The target is a phytocyanin domain-containing protein from Trametes, possibly a single domain of it.

Target sequence: MRFSTTISALAFAAVALAQDVTIHVGSQNGTAGLFFDPPSVKASNGSVITFVFDGAPGNHTVAQSSFPKPCEPLANGFDSGYIFVPQGSSGPFPTFNLTIQNDAAPIWFYCAQSKPAPHCLAGMVG

Starting nanobody binder, numbered sequentially along its chain: QVQLQESGGGLVQAGGSLRLSCAASGSISSINRAGWYRQAPGKQREFVAISFLTSTVSAGSVKGRFTISRDNAKNTVYLQMNSLEPEDTAVYYCNVLVNGRYYWGQGTQVTVSA

Modelled complex:
């Protein structure tokens, strides 16, 4: 990046403001599928990540995992549960909100759905 | 800055085989996830097969008949389609995740005659 050390150290790389971020679950560019879109976001403390389950049809989760075990649930981590979206749905879509409380560590998440095949092994992770 | 070019589609009789290719070009460090999707007339686009790390996942309707693979040195993704059925007739699309972004190809037609 051409962003100078002077402006990057001061502008926003040093301190990021809280902001709301949307992650689409089960869709990408109008296609239903095994997606988190975007698959990765940067967010500071106080940001709210809204996971919008707008893949129709879809039956997905957002559950916290860990770096060593990306497709296994983290004990006491967040879990939306299975959220079913029927074919032909046009909205409003179900959401799951996550407020960032510790931006010093990465948050890993995955879809725990295994039907008809494990979504996490197909790369439905974040 | 990534472009995908599918090839290998065509007309084939039921029971036959085709091999689709999807060549990725442009600014590519590595392909994180690769997949094939298909869209039959009047239907939604649906996933066919996905390759991620060392794992592959296939739709139930094609399991055992279609195999996704890739050649990372050539930045190319393949779909080997065997025992083709008329119900496999569709436009097949390549999808990749590169540098945190999803890219789609323009599609290649596969037609399976009875």
């Amino acid at each position: 990046m051409r962003f100078s050390t002077t402006i990057s150290a001061l502008a926003f790389a040093a301190v990021a403001l809280a902001q709301d971020v949307t992650i689409h679950v089960g869709s990408q560019n109008g296609t239903a599928g095994l997606f988190f879109d975007p698959p990765s976001v940067k967010a500071s403390n106080g940001s709210v990540i809204t996971f919008v389950f707008d893949g129709a049809p879809g039956n997905h989760t957002v559950a916290q995992s860990s770096f060593p075990k990306p497709c296994e649930p983290l004990a006491n981590g967040f879990d939306s549960g299975y959220i079913f979206v029927p074919q032909g749905s046009s909205g409003p879509f179900p959401t799951f909100n996550l407020t960032i409380q510790n931006d010093a560590a990465p948050i890993w998440f995955y879809c725990a759905q295994s039907k008809p095949a494990p979504h996490c092994l197909a790369g439905m992770v974040g | 800055q990534v472009q995908l070019q599918e090839s290998g589609g065509g007309l084939v009789q039921a029971g036959g085989s085709l091999r689709l290719s999807c060549a990725a070009s442009g600014s590519i460090s590595s392909i994180n996830r690769a997949g094939w999707y298909r869209q039959a007339p009047g239907k939604q686009r649906e996933f066919v097969a996905i390759s991620f790390l060392t794992s592959t996942v296939s739709a139930g309707s094609v399991k055992g008949r279609f195999t996704i693979s890739r050649d990372n040195a050539k930045n190319t993704v393949y779909l080997q389609m065997n025992s083709l059925e008329p119900e496999d007739t569709a436009v097949y699309y390549c999808n990749v995740l590169v540098n945190g972004r999803y890219y789609w190809g323009q599609g290649t037609q596969v037609t399976v005659s009875a």

All structures described here, and all gains, losses and neutral effects, are computed estimates rather than measurements.

The binder's Val98, in CDR3, makes no lasting contact with the target. If you try Val98→Ala, what outcome for binding would you anticipate?

Essentially no change is predicted. Ala98 also stays clear of the target, so trimming this side chain probably costs the interface nothing. The starting design remains the parent sequence, the best so far and the one on which variants are built.

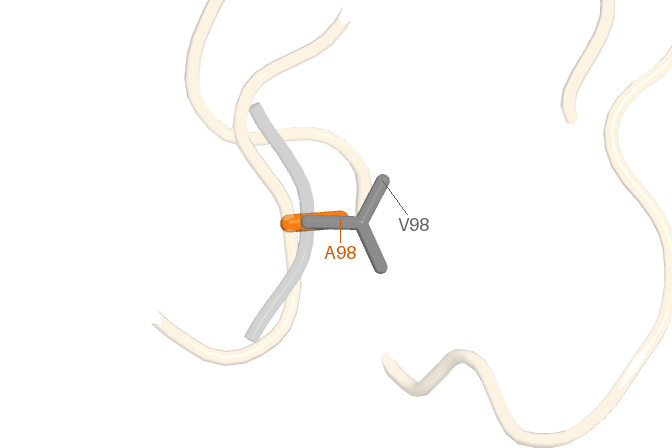
Val98→Ala, with the old side chain gray and the new one orange; target residues, blue in close-ups, are too distant to appear here. The close-ups each come from a single predicted structure, whose polar contacts are dashed; a bond that most other predictions lack is treated as absent in the text.

The binder's Arg33, in CDR1, hydrogen-bonds to the backbone of target Leu34, Ala122 and Gly123 and rests against Gly123. Its Ser55, in CDR2, touches target Leu121. Gain, loss or no change from Arg33→Leu with Ser55→Ile?

A large predicted loss, with no reliable placement of the binder. Leucine's side chain cannot donate arginine's hydrogen bonds, which is a likely cause, although Ile55 may contribute.

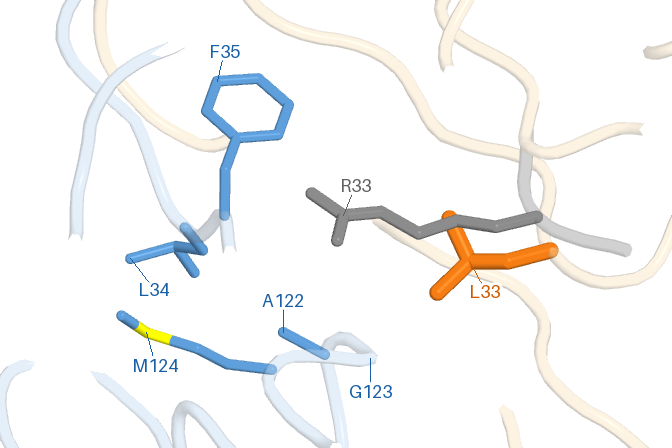
Arg33→Leu beside target Leu34, Phe35, Ala122, Gly123 and Met124.

In CDR2, the binder's Phe52 covers target Ala122 and Gly123. In CDR3, its Tyr102 lies against target Gln28, Phe35, Asp37 and Pro39 and hydrogen-bonds to the backbone of Phe36. Does Phe52→Ile with Tyr102→Asp disrupt association?

Yes, association is predicted to be severely disrupted, and the bound arrangement is uncertain. Both aromatic rings disappear, and a negative charge would sit near target Asp37. Either change could be responsible.

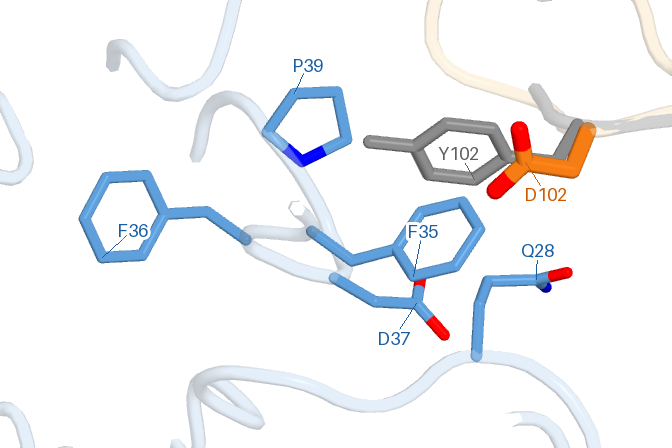
Tyr102→Asp overlaid on the parent pose, with target Gln28, Phe35, Phe36, Asp37 and Pro39.

The binder's Asn95, in CDR3, only grazes target Phe35, which is also part of the surface beneath binder Tyr102. Would you classify Asn95→Tyr with Tyr102→Met as affinity-enhancing, affinity-reducing or neutral?

Strongly affinity-reducing, by prediction, with no dependable structure for the complex. Methionine lacks tyrosine's ring and hydroxyl, and a new tyrosine at 95 apparently cannot compensate. It may even crowd the site.

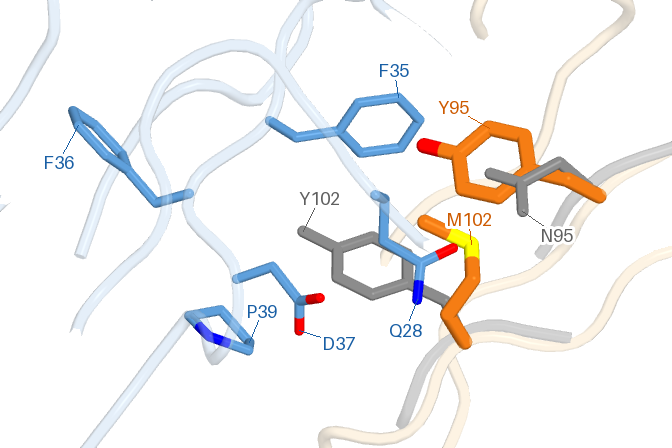
Asn95→Tyr and Tyr102→Met overlaid on the parent pose, near target Gln28, Phe35 and Pro39.

The binder's small, polar Ser55 sits against target Leu121. What would you anticipate from Ser55→Phe?

Essentially no change in predicted binding. Phe55 contacts target Leu121, as binder Phe52 now does too, while the binder's framework Gln44 loses its hydrogen bond to target Gln87. These shifts may offset one another, and the parent sequence keeps serine.

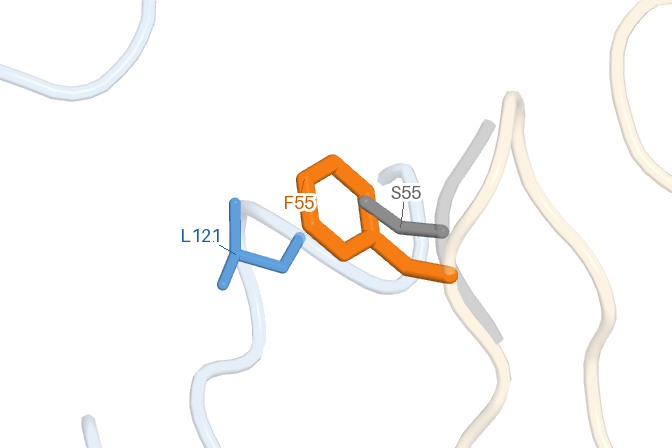
Ser55→Phe next to target Leu121.

Binder Ser55 meets target Leu121, while binder Tyr102 spans the patch around target Phe35 and Pro39. Gain, loss or no change from Ser55→Lys with Tyr102→Val?

A heavy computed loss, leaving the binder's position unresolved. Valine is probably too short to span the tyrosine's patch, and lysine would bring a charge beside a nonpolar leucine. This variant cannot separate those effects.

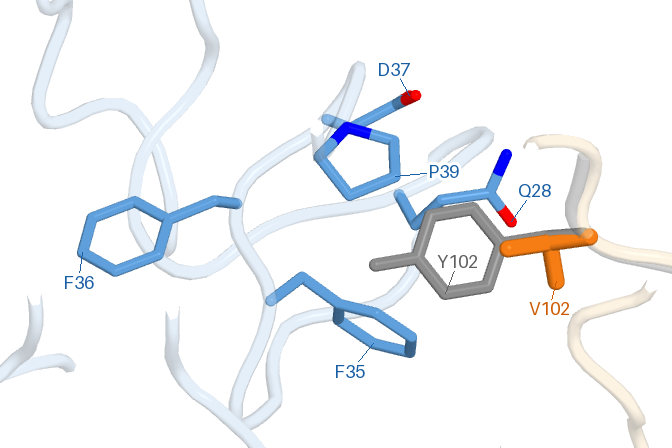
Tyr102→Val superimposed on the parent pose, facing target Gln28, Phe35, Asp37 and Pro39.

In the binder's CDR2, Ile50 touches target Leu34 and Ala122, and Val57 touches target Leu121 and Ala122. Does Ile50→Glu with Val57→Gln disrupt association?

Yes, modelled association suffers greatly, and no trustworthy binding geometry emerges. These target side chains are nonpolar, so glutamate and glutamine would probably shed water without finding good partners in return.

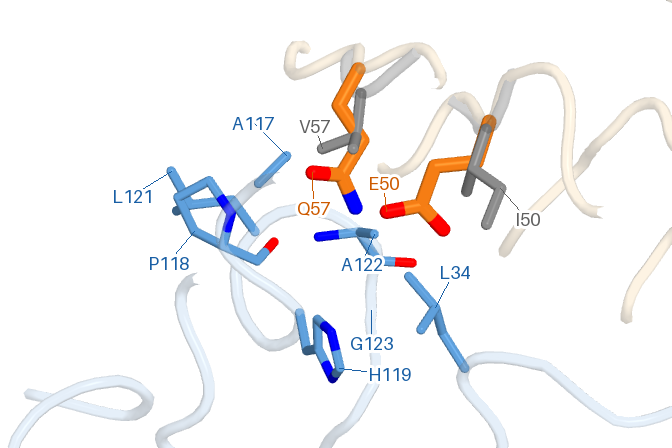
Ile50→Glu and Val57→Gln overlaid on the parent pose, near target Leu34, Pro118, Leu121 and Ala122.

Binder Tyr102 combines broad contact with a hydrogen bond to the backbone of target Phe36. Is Tyr102→Val on its own affinity-enhancing, affinity-reducing or neutral?

Sharply affinity-reducing in the prediction, and the binder cannot be placed with confidence. This change is therefore damaging even without Lys55. The likely reason is that valine preserves hydrophobic character but offers neither the reach nor the hydrogen bond.

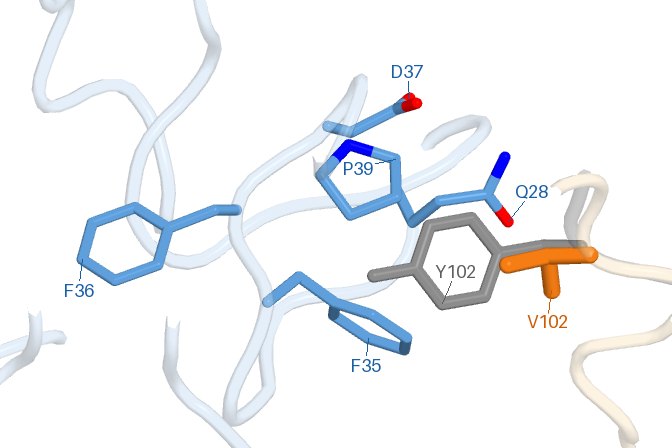
Tyr102→Val overlaid on the parent pose, with target Gln28, Phe35, Phe36, Asp37 and Pro39.

The ring of binder Phe52 rests on target Ala122 and Gly123. If you try Phe52→Leu, what would you expect?

A steep decline in predicted binding, with no settled pose. Alanine and glycine leave the target's backbone accessible, and a flat ring plausibly covers such a surface better than a branched side chain can.

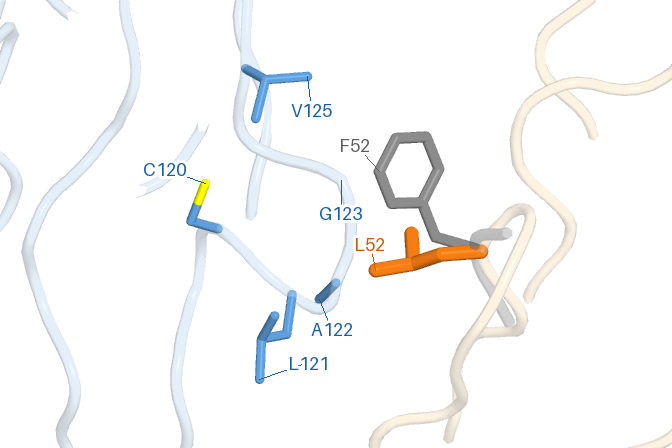
Phe52→Leu overlaid on the parent pose, beside target Cys120, Leu121, Ala122 and Gly123.

Binder Val57 contacts target Leu121 and Ala122, while binder Gly100, in CDR3, just brushes target Pro39. Gain, loss or no change from Val57→Leu with Gly100→Thr?

A predicted gain. Leu57 rests on target Ala122 and Thr100 reaches target Ser40, although binder Gln44 loses its hydrogen bond to target Gln87. The longer leucine may fit its nonpolar surroundings better, and threonine supplies a side chain where glycine has none, but neither can be credited alone. Both changes enter the parent sequence.

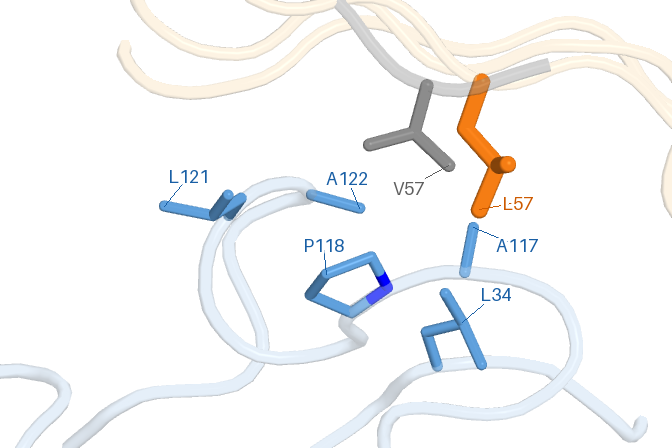
Val57→Leu among target Leu34, Ala117, Pro118, Leu121 and Ala122.

In this parent sequence, binder Asn95 lightly touches target Gln28 and Phe35. Does Asn95→Met disrupt association?

Yes, predicted association is much weaker. Met95 settles against target Phe35, a seemingly suitable partner, so the contacts do not explain the result.

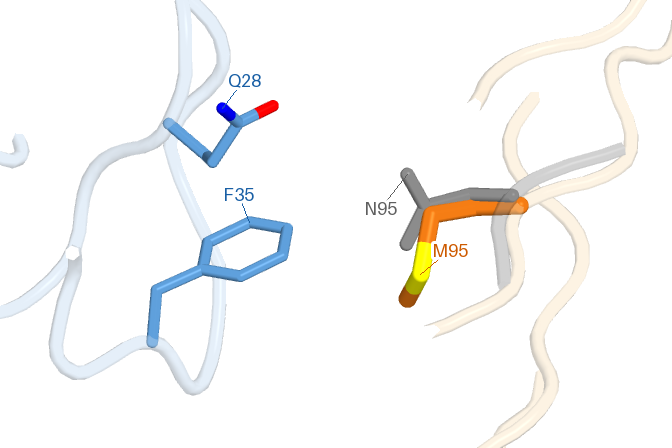
Asn95→Met with target Gln28 and Phe35.

With Leu57 and Thr100 in the binder, its Phe52 still covers target Ala122 and Gly123. How would you classify Phe52→Leu here: affinity-enhancing, affinity-reducing or neutral?

Strongly affinity-reducing, as computed, and again without a credible bound arrangement. The same result in both backgrounds supports the inference that this position needs the ring's shape and size as well as its hydrophobicity.

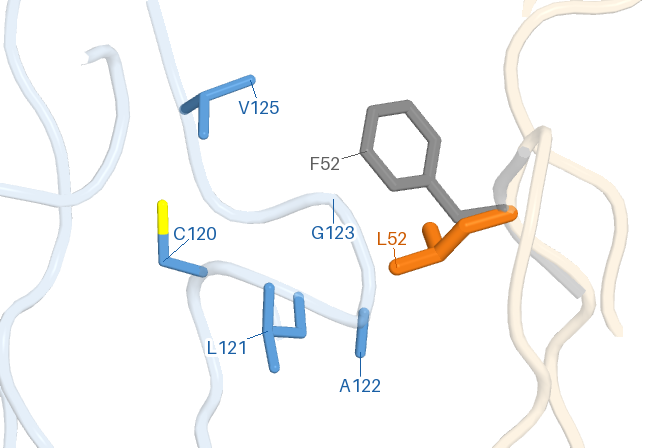
Phe52→Leu superimposed on the parent pose, near target Leu121, Ala122 and Gly123.

Binder Ser55 now makes only glancing contact with target Leu121. If you try Ser55→Phe in this parent sequence, what outcome would you anticipate?

A large predicted improvement. Phe55 lies across target Pro118, Leu121 and Ala122. Meanwhile binder Ile50 leaves target Leu34, and binder Leu57 trades target Ala122 for Ala117. In the starting design the same ring reaches only Leu121, so wider coverage of this nonpolar patch probably explains the difference. A neutral change can become useful once other positions change. Phe55 joins the parent sequence.

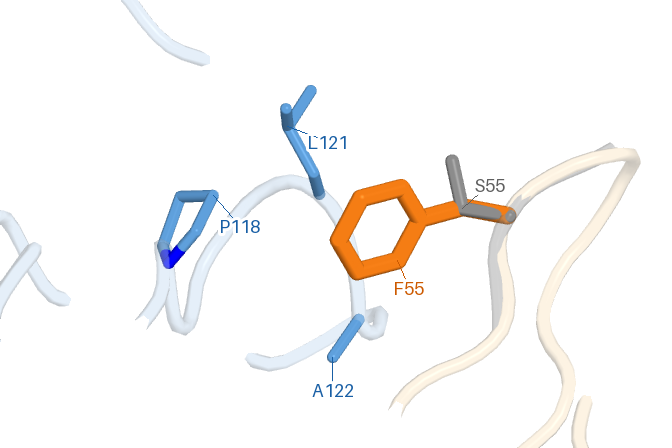
Ser55→Phe with target Pro118, Leu121 and Ala122.

Binder Arg33 now hydrogen-bonds to the backbone of target Leu34 and Gly123, and binder Tyr102 keeps its contacts around target Phe35 and Phe36. Gain, loss or no change from Arg33→Lys with Tyr102→Leu?

A large loss is predicted, and the binding geometry is uncertain. Lysine keeps the charge but lacks arginine's forked array of hydrogen-bond donors, while leucine lacks tyrosine's ring and hydroxyl. Losing the tyrosine might be enough, so lysine's own effect is unknown.

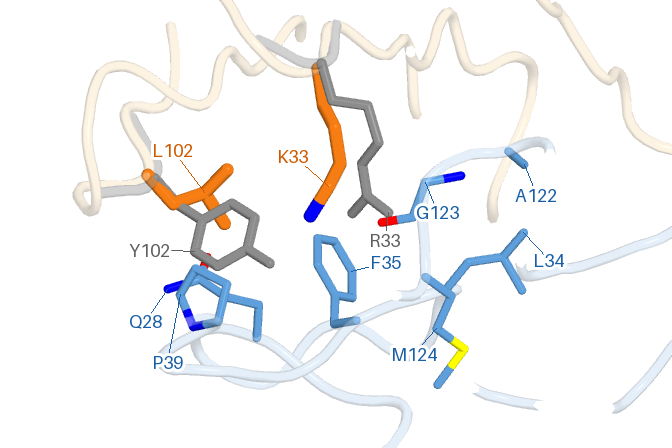
Arg33→Lys and Tyr102→Leu overlaid on the parent pose, near target Gln28, Leu34, Phe35, Pro39 and Gly123.

Binder Leu57 sits against target Ala117. Does Leu57→Val, which restores the starting residue, disrupt association?

Yes, and severely in the prediction. Val57 touches target Ala117 and Ala122, and binder Ile50 regains target Leu34, but binder Phe55 loses target Pro118 and Ala122. Leucine thus seems to help by supporting the ring's broad contact. That would also explain why Ser55→Phe is neutral in the starting design, which has Val57.

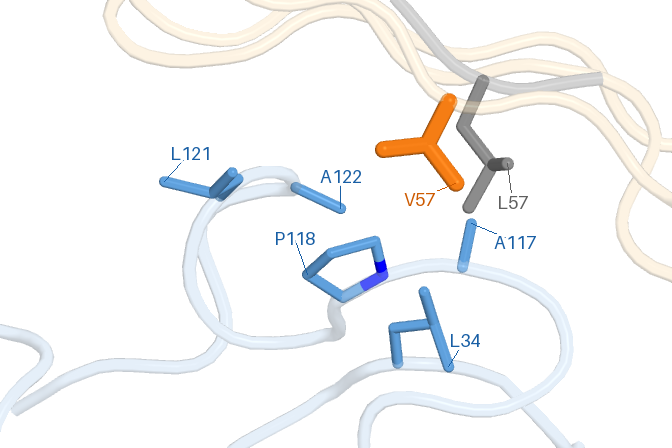
Leu57→Val among target Leu34, Ala117, Pro118, Leu121 and Ala122.

The binder's Thr54, in CDR2, has no persistent target contact, while its Leu57 touches target Ala117. Is Thr54→Gly with Leu57→Val affinity-enhancing, affinity-reducing or neutral?

Markedly affinity-reducing, as modelled. Gly54 stays off the target, Val57 meets target Ala122, and binder Ile50 returns to target Leu34. Binder Phe55 again loses target Pro118 and Ala122. Valine alone produces a similar decline, so it probably accounts for this one, and any flexibility glycine adds brings no rescue.

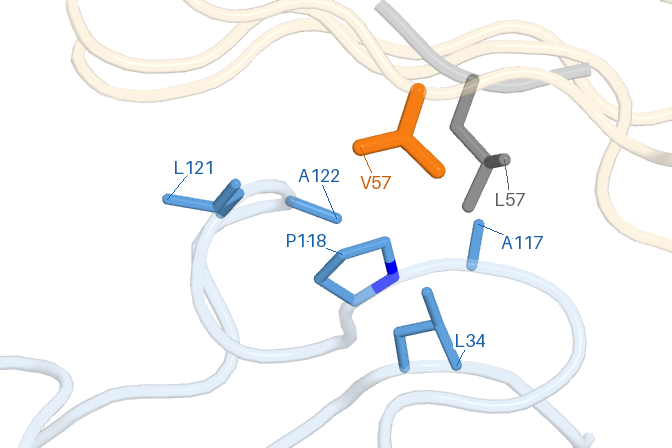
Leu57→Val in the paired variant, with target Leu34, Ala117, Pro118, Leu121 and Ala122.

Binder Phe55 covers target Pro118, Leu121 and Ala122, and binder Tyr102 engages target Gln28, Phe35, Phe36, Asp37 and Pro39. What would you anticipate from Phe55→Val with Tyr102→Ser?

A steep predicted decline, with no reliable model of the complex. Each change swaps a large ring for a short side chain, probably uncovering both patches, though their shares of the loss cannot be separated.

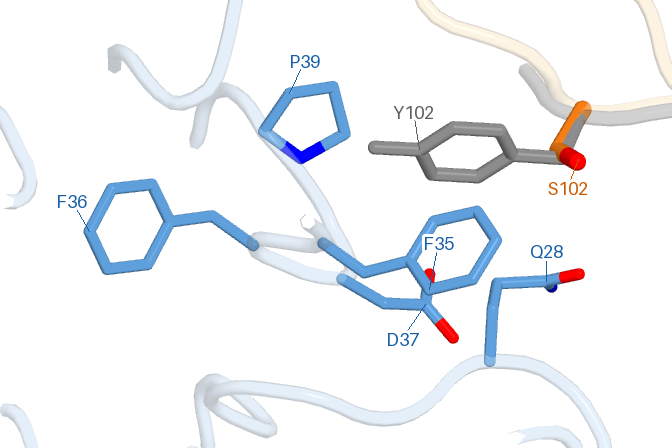
Tyr102→Ser overlaid on the parent pose, with target Gln28, Phe35, Phe36, Asp37 and Pro39.

The best design overall carries Ser55→Phe, Val57→Leu and Gly100→Thr. It is predicted to bind far better than the starting design, and its interface is modelled with confidence.

Its sequence: QVQLQESGGGLVQAGGSLRLSCAASGSISSINRAGWYRQAPGKQREFVAISFLTFTLSAGSVKGRFTISRDNAKNTVYLQMNSLEPEDTAVYYCNVLVNTRYYWGQGTQVTVSA

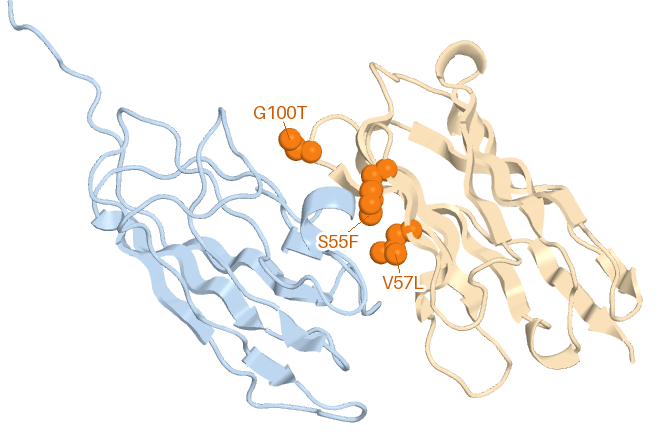
The whole final complex, with the target pale blue, the binder pale orange and the changed side chains Phe55, Leu57 and Thr100 as orange spheres.

The predictions favor a binder that lays aromatic rings on two parts of this target. Around target Gln28 and Phe35 to Pro39, they favor tyrosine at binder position 102, for its broad contact and its hydrogen bond to the target backbone. The binder's framework Tyr37, Arg45 and Trp104 extend the interface over target Thr31, with Trp104 also hydrogen-bonding to target Gln28. Binder Leu97 and Thr100 meet target Pro39 and Ser40, respectively. None of these supporting residues is tested alone.

Along target Ala117 to Gly123, the predictions favor phenylalanine at binder positions 52 and 55, with leucine at 57 apparently enabling the ring at 55. Binder Arg33 supplies hydrogen bonds to the target backbone nearby and seems worth keeping, though it is only ever changed alongside another residue.

The predictions argue against replacing Phe52 or Tyr102 with nonaromatic residues, shortening Leu57 to valine when Phe55 is present, putting methionine in place of Asn95, and introducing charged and polar side chains together at binder positions 50 and 57.